# Mutations in a minibinder against ribosomal protein bS6

The target was the small ribosomal subunit protein bS6 from Thermotogota.

Target sequence: MKRIYEVMFIVSPELSEEARNAEVEKVKSWIEEKVGGEIEHWERWGMRKLAYRTHQGYTEGDYAWGIFKAEPDKVNELDGLFRINSQNTFRWQVFRREDLEKAEKNKAKKAEETQEVIVEEPVAADEE

Starting binder sequence: SEEEAKRRLLELYKKGIAIYREVMRAFENGGGATAAEIRRMYNRFKRLKKEAGDVADEIDDDDELREKVMKELSKMRVEIFGVLMAGEDDNQ

This is the structural model for those sequences.
Amino acid sequence: MKRIYEVMFIVSPELSEEARNAEVEKVKSWIEEKVGGEIEHWERWGMRKLAYRTHQGYTEGDYAWGIFKAEPDKVNELDGLFRINSQNTFRWQVFRREDLEKAEKNKAKKAEETQEVIVEEPVAADEE
Amino acid sequence: SEEEAKRRLLELYKKGIAIYREVMRAFENGGGATAAEIRRMYNRFKRLKKEAGDVADEIDDDDELREKVMKELSKMRVEIFGVLMAGEDDNQ
């Protein structure tokens, strides 16, 4: 059963612009090819000042953000890929977007026959 | 009623703007707030957005106010999340 996920990640400012672009494309390929995910939205925010200095001493980083659909067990593999590549992409978070899943189900159903999934406690984004 | 839902949605929207501005001001001042304070503001914003979604469910799907408010709240959440991401300890 596919779920909807949000990903945000920050690429190292030590890399050239060309290398940072390649890193973003690499993450995109992880989602599409290794996870089998379907990307719905993808944005480059670019180099941004960070709110806090990182352990590596960075004061800026190159942000990217996206929304994708994937199988939950495959999404766990994405974290492993980020950890192996953490020198290049030094921050990342992936979390489920249940609100978007609910919105899609409501849109897909006929207006007069709503079979709302009863009371799924909203998943707090505790992984933040 | 739908009229009450729209009034409530606007109240939540105003509160959301206030939280968003508080976070962005802290960021602009070079981290005038701690990471814990930003995380607290983000969690407050997420709870507010969830409540707004529940209220919006009582309003027609094609209502212009509903669509604008929910779109703006979604954008604000992502911006606040971006601020929080740099200080998130889970990846350190």
């Amino acid at each position: 059963m596919k779920r909807i996920y949000e990903v945000m990640f920050i690429v190292s400012p030590e890399l050239s612009e060309e290398a940072r672009n390649a890193e973003v494309e690499k993450v995109k390929s992880w989602i599409e090819e290794k996870v089998g995910g379907e990307i719905e939205h993808w944005e480059r925010w670019g180099m941004r000042k960070l709110a806090y200095r990182t352990h590596q001493g960075y004061t800026e980083g190159d942000y990217a953000w996206g929304i994708f659909k994937a199988e939950p067990d495959k999404v766990n593999e994405l974290d492993g890929l980020f950890r192996i590549n953490s020198q290049n992409t030094f921050r990342w978070q992936v979390f489920r977007r249940e609100d978007l899943e609910k919105a899609e189900k409501n849109k897909a159903k006929k207006a007069e026959e709503t079979q709302e999934v009863i009371v799924e406690e909203p998943v707090a984004a505790d992984e933040e | 009623s739908e009229e009450e839902a729209k009034r409530r949605l606007l109240e939540l929207y105003k509160k959301g703007i206030a939280i968003y501005r508080e976070v962005m001001r802290a960021f602009e001042n070079g981290g005038g707030a701690t990471a814990a304070e930003i995380r607290r503001m983000y969690n407050r914003f997420k709870r507010l957005k969830k409540e707004a979604g529940d209220v919006a469910d009582e309003i027609d799907d094609d209502d212009e106010l509903r669509e604008k408010v929910m779109k703006e709240l979604s954008k604000m959440r992502v911006e606040i999340f971006g601020v929080l991401m740099a200080g998130e300890d889970d990846n350190q």

All structures and binding outcomes described here came from computational prediction, not from measurement.

## Step 1: p.Ala86Ser

Ala86, in the binder's third helix, rested against target Leu50. Serine was predicted to strengthen binding greatly, and this variant became the parent sequence. Ser86 kept the Leu50 contact, reached target Ala51 and hydrogen-bonded to its backbone. Adding a polar bond with little bulk probably outweighed the loss of contacts elsewhere.

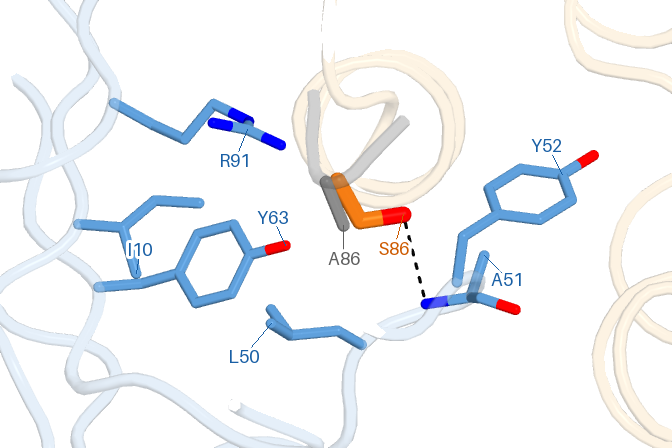
The p.Ala86Ser site, with the old side chain gray, the new one orange, and target residues including Leu50 and Ala51 blue. In every panel, a dashed line is a polar contact in that particular model; the text counts only contacts that most of the models share.

## Step 2: p.Asn91Asp

Asn91, in the binder's tail, lay against target Trp92 and hydrogen-bonded to its backbone. The mutation was predicted to be harmful. Asp91 found no lasting partner, perhaps because a carboxylate cannot donate a hydrogen bond as an amide can.

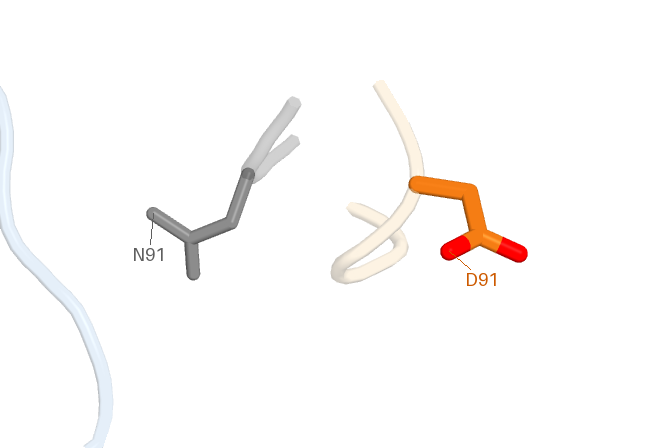
The p.Asn91Asp site, with the parent superimposed on the variant's pose.

## Step 3: p.Val78Leu

Val78, in the binder's third helix, sat against target Trp45 and Trp65. The leucine variant was expected to be a weaker binder. Leu78 touched both rings, but neighboring binder Glu79 lost its packing against Trp45, suggesting that the longer side chain disturbed the local fit.

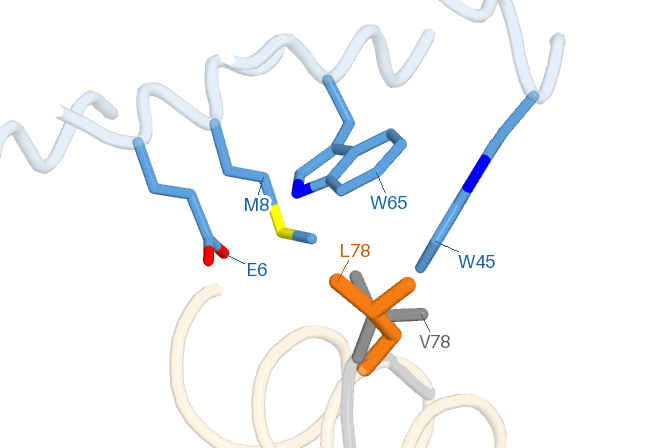
Mutation p.Val78Leu beside target Trp45 and Trp65.

## Step 4: p.Ser86Ile

Binder Ser86 touched target Leu50 and bonded to the Ala51 backbone. Isoleucine was predicted to weaken binding severely. It met target Ile10, Leu50 and Tyr52 but gave up the hydrogen bond, so nonpolar bulk seemed a poor substitute for a small hydroxyl group.

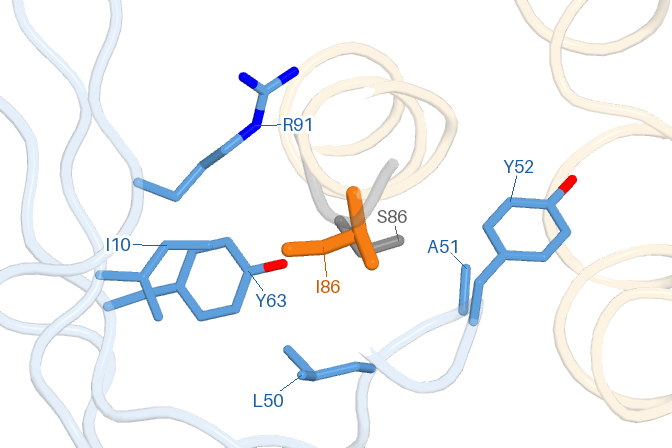
Mutation p.Ser86Ile among target Ile10, Leu50, Ala51 and Tyr52.

## Step 5: p.Thr34Val + p.Glu88His

The binder's loop residues Thr34 and Glu88 only grazed target Tyr52 and Arg91, respectively. Together, the mutations were predicted to be very harmful. The replacements brushed the same partners, so the contacts neither explained the loss nor singled out either mutation.

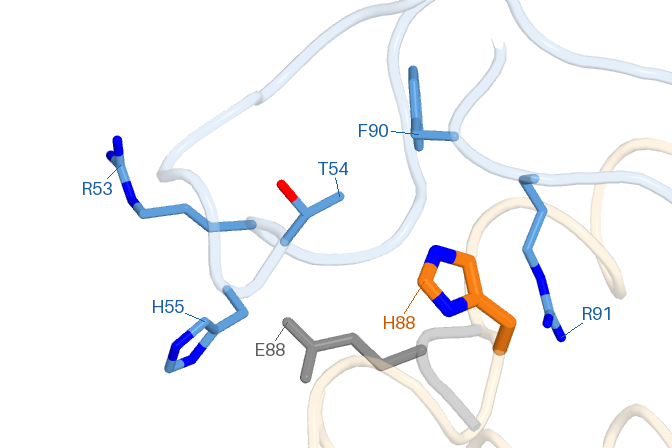
Mutation p.Glu88His near target His55, Phe90 and Arg91.

## Step 6: p.Met85Phe + p.Asn91Asp

Met85, in the binder's third helix, nestled among target Met8, Ile10, Arg91 and Trp92, while binder Asn91 bonded to the Trp92 backbone. The double mutant was expected to be a much weaker binder. It could not be placed reliably on the target. Asp91 had already been unfavorable alone, and this step did not isolate the phenylalanine's share.

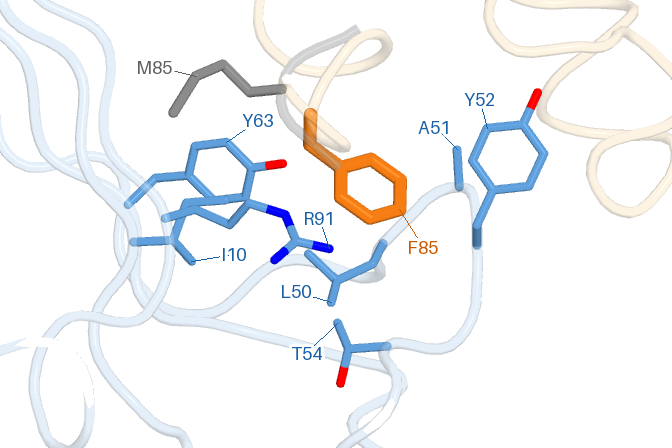
Mutation p.Met85Phe, overlaid on the parent's pose, near target Ile10, Tyr63 and Arg91.

## Step 7: p.Ala33Met

Ala33, in the loop after the binder's first helix, hydrogen-bonded through its backbone to target Tyr52. Methionine was predicted to weaken binding. The bond survived, but the longer side chain added no contact, and binder Glu79 no longer leaned on target Trp45. How those changes were linked was unclear.

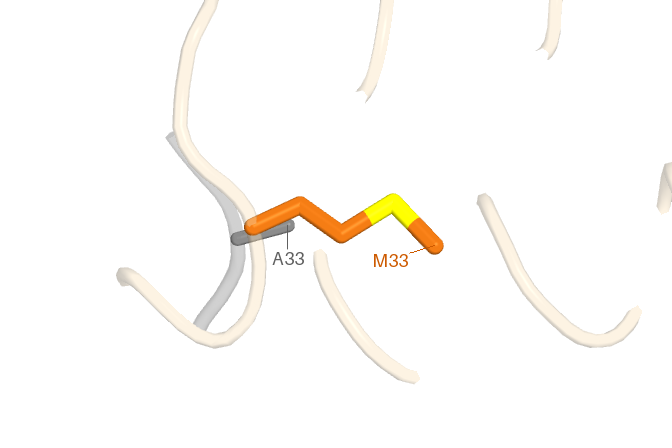
The p.Ala33Met site, with no target residue near enough to draw.

## Step 8: p.Glu79Val + p.Ser86Glu

In the binder's third helix, Glu79 touched target Trp45 and formed a salt bridge with Arg48, while Ser86 engaged target Leu50 and Ala51. This pair was predicted to be highly harmful. No dependable binding arrangement emerged. Removing the salt bridge or crowding a charge into the serine's site could each have contributed.

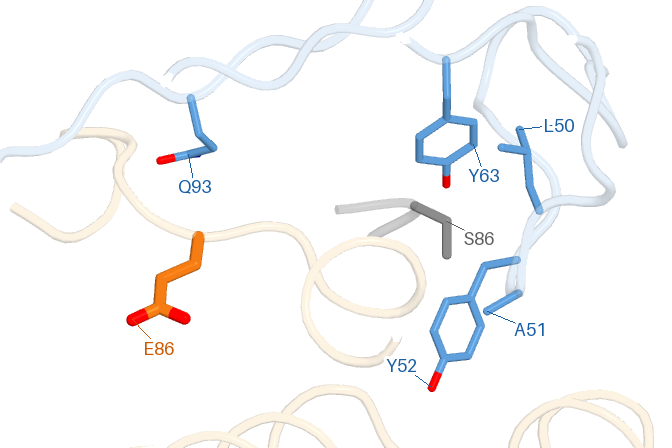
Mutation p.Ser86Glu, overlaid on the parent's pose, near target Leu50, Ala51 and Tyr63.

## Step 9: p.Met85Phe

Binder Met85 contacted target Met8, Ile10, Arg91 and Trp92, and its backbone bonded to Arg91. Phenylalanine alone was predicted to weaken binding sharply. The binder's placement was again uncertain, so this mutation sufficed for a loss like that in step 6. A rigid ring probably could not follow the target's strand surface as flexible methionine did.

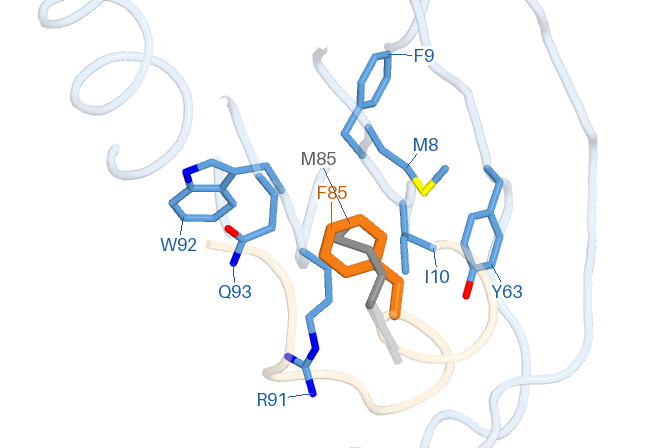
Mutation p.Met85Phe, overlaid on the parent's pose, among target Met8, Ile10, Arg91 and Trp92.

## Step 10: p.Phe27His

Phe27, in the binder's first helix, covered target Lys49, Leu50 and Ala51. With histidine, the design was expected to be a far weaker binder. Only the Ala51 contact remained, suggesting that the smaller, more polar ring could not span this stretch.

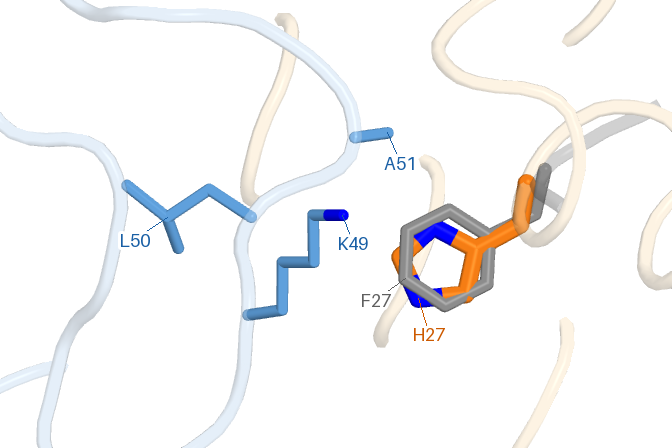
Mutation p.Phe27His beside target Lys49, Leu50 and Ala51.

## Step 11: p.Arg77His

Arg77, in the binder's third helix, formed a salt bridge with target Glu6, although it also lay near the positive charge of target Arg97. Histidine was predicted to be very harmful. The complex could not be modelled with confidence. Shorter and mostly uncharged, histidine was presumably unable to maintain the pairing with Glu6.

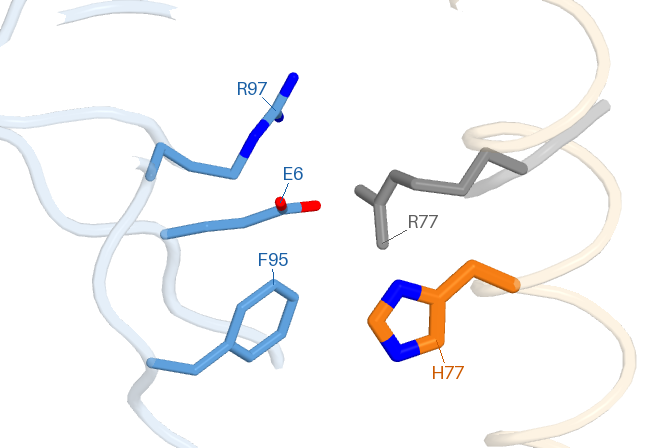
Mutation p.Arg77His near target Glu6, Phe95 and Arg97.

## Step 12: p.Ser86Trp

Binder Ser86 fitted against target Leu50 and Ala51, bonding to the latter's backbone. Tryptophan was predicted to weaken binding greatly. Its ring touched a broad patch, including target Ile10, Leu50, Tyr58 and Phe90, and bonded to the Tyr52 backbone. However, the Ala51 bond disappeared, as did salt bridges from binder Lys49 and Asp61 to target Asp99 and Lys110. As with isoleucine, extra bulk probably compromised the fit despite adding contacts.

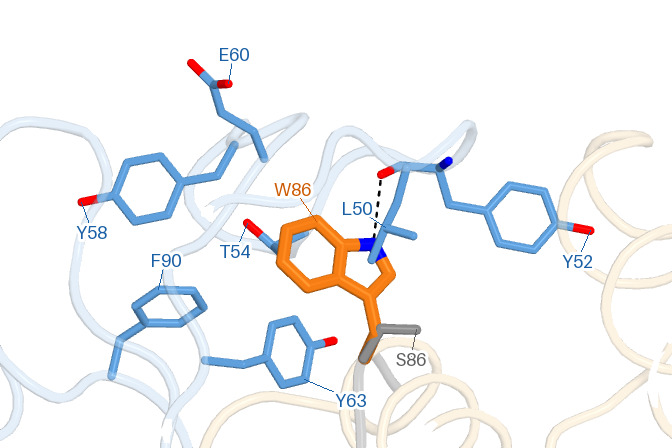
Mutation p.Ser86Trp among target Leu50, Tyr52, Tyr58 and Phe90.

## Step 13: p.Phe27Tyr + p.Gly87Phe

Binder Phe27 lay across target Lys49 to Ala51, while Gly87, in the binder's third helix, scarcely reached target Tyr52 and Arg91. The combination was predicted to be helpful, and both mutations joined Ser86 in the parent sequence.

Tyr27 touched target Lys49 and hydrogen-bonded to its backbone, while Phe87 covered target Ala51 and Tyr52. Binder Ser86 traded its side-chain bond and packing with Ala51 for backbone bonds to target Ala51 and Tyr63, and binder Asp90 settled against target Arg91. The new hydroxyl and the added ring may both have helped, but neither was tested alone.

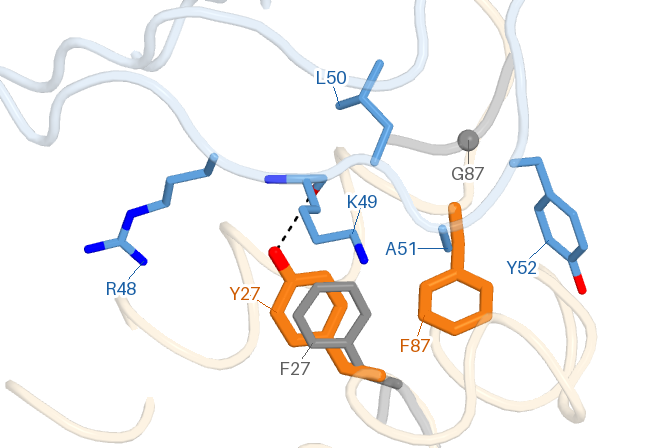
Mutations p.Phe27Tyr + p.Gly87Phe along target Arg48 to Tyr52.

## Step 14: p.Asn91Glu

Binder Asn91 still touched target Trp92 and bonded to its backbone. The glutamate variant was expected to be a weaker binder. Glu91 made no persistent contact, and binder Asp90 lost its hold on target Gln56 and Arg91, although the Ser86 side chain regained its bond to target Ala51. Like aspartate, glutamate lacks the amide donor that this site appeared to favor.

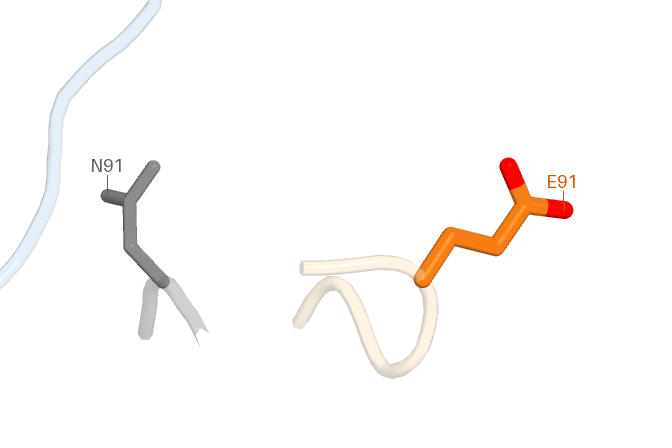
The p.Asn91Glu site, with the parent superimposed on the variant's pose.

## Step 15: p.Val78Leu

In the parent sequence now carrying Tyr27 and Phe87, Val78 still met target Trp45 and Trp65. Leucine was predicted to be harmless here, but offered no gain and was not kept. It touched both tryptophans without costing other contacts. The contrast with step 3 suggested that its effect depended on the surrounding interface.

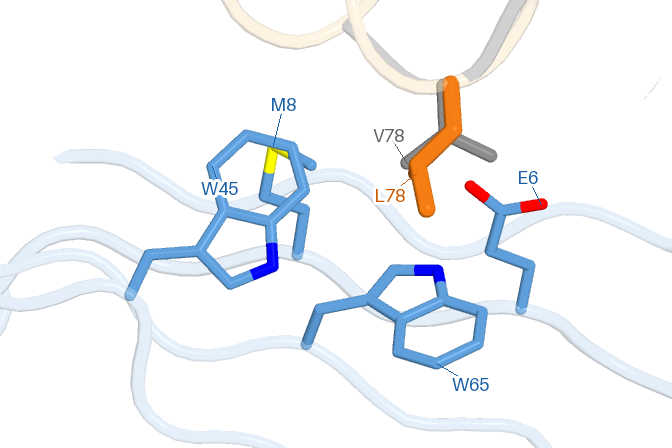
Mutation p.Val78Leu with target Met8, Trp45 and Trp65.

## Step 16: p.Met85Asn

Binder Met85 spanned target Met8, Ile10 and Arg91 to Gln93. Asparagine was predicted to be severely harmful. The binder adopted a different pose, in which Asn85 merely skimmed Arg91. Taken with the phenylalanine result, this suggested a need for nonpolar character, reach and flexibility together.

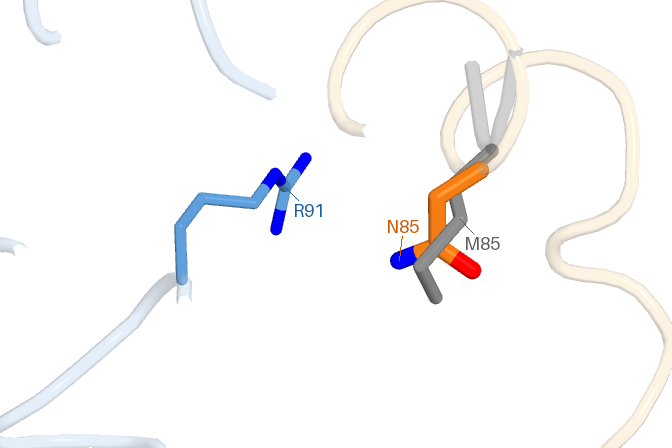
Mutation p.Met85Asn near target Arg91, with the parent superimposed on the variant's pose.

## Step 17: p.Gly82Leu + p.Asp90Gln

Gly82, in the binder's third helix, bonded through its backbone to target Tyr63. Asp90, in the binder's tail, hydrogen-bonded to target Gln56 and formed a salt bridge with Arg91. Changing both was predicted to weaken binding drastically. No trustworthy pose resulted. Leucine may have obstructed the helix's close approach, and glutamine removed a charge, but their effects could not be separated.

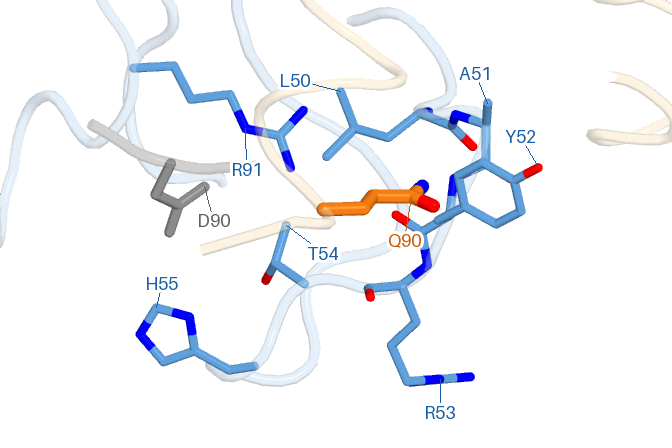
Mutation p.Asp90Gln, overlaid on the parent's pose, near target Tyr52, His55 and Arg91.

## Step 18: p.Phe87Tyr

Binder Phe87 rested on target Ala51 and Tyr52. Tyrosine was predicted to leave binding essentially unchanged, and the parent sequence was retained. Tyr87 made the same contacts, implying that the hydroxyl added little to the ring.

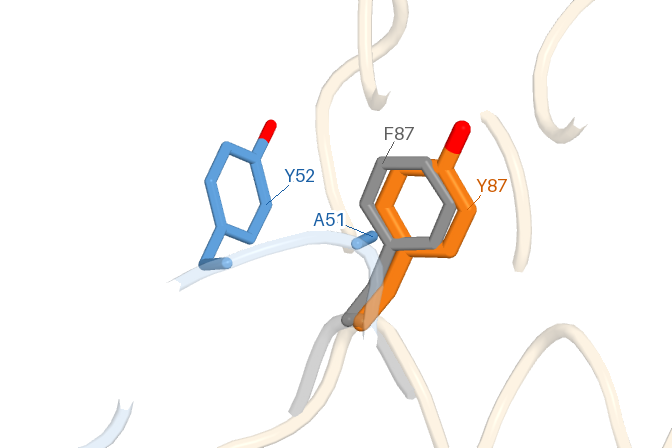
Mutation p.Phe87Tyr beside target Ala51 and Tyr52.

## The resulting design and the target's preferences

The best predicted design carried p.Phe27Tyr + p.Ala86Ser + p.Gly87Phe. Its interface was modelled with confidence, and it was expected to be a much stronger binder than the starting design.

Final binder sequence: SEEEAKRRLLELYKKGIAIYREVMRAYENGGGATAAEIRRMYNRFKRLKKEAGDVADEIDDDDELREKVMKELSKMRVEIFGVLMSFEDDNQ

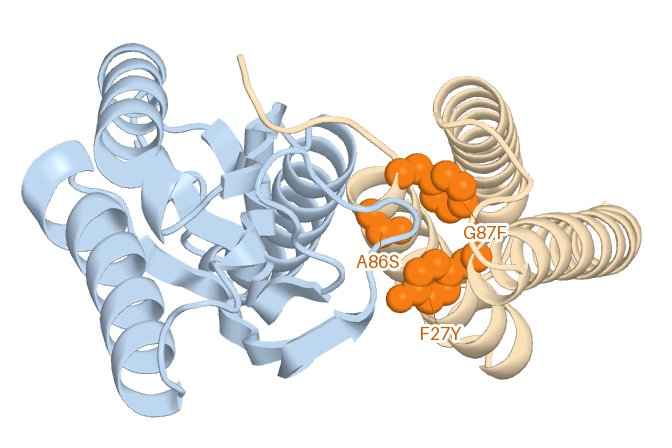
The whole final complex, with the target pale blue, the binder pale orange, and the side chains of p.Phe27Tyr + p.Ala86Ser + p.Gly87Phe as orange spheres.

The predictions favored an interface carried by the binder's third helix. Against the target's strands, they preferred flexible, nonpolar Met85 near target Met8 and Ile10, positive Arg77 opposite target Glu6, and compact Val78 on target Trp45 and Trp65. Binder Glu79, Phe81, Gly82 and Asp90 also made contacts, although none was tested individually.

Along target Lys49 to Tyr52, the predictions favored a small hydroxyl-bearing residue at binder position 86, with Tyr27 accompanied by phenylalanine or tyrosine at 87. In the tail, they preferred the neutral amide of Asn91 against the target's Trp92 backbone. They disfavored bulk at binder position 86, a rigid ring or short polar side chain at 85, histidine at 27 or 77, and an acidic residue at 91.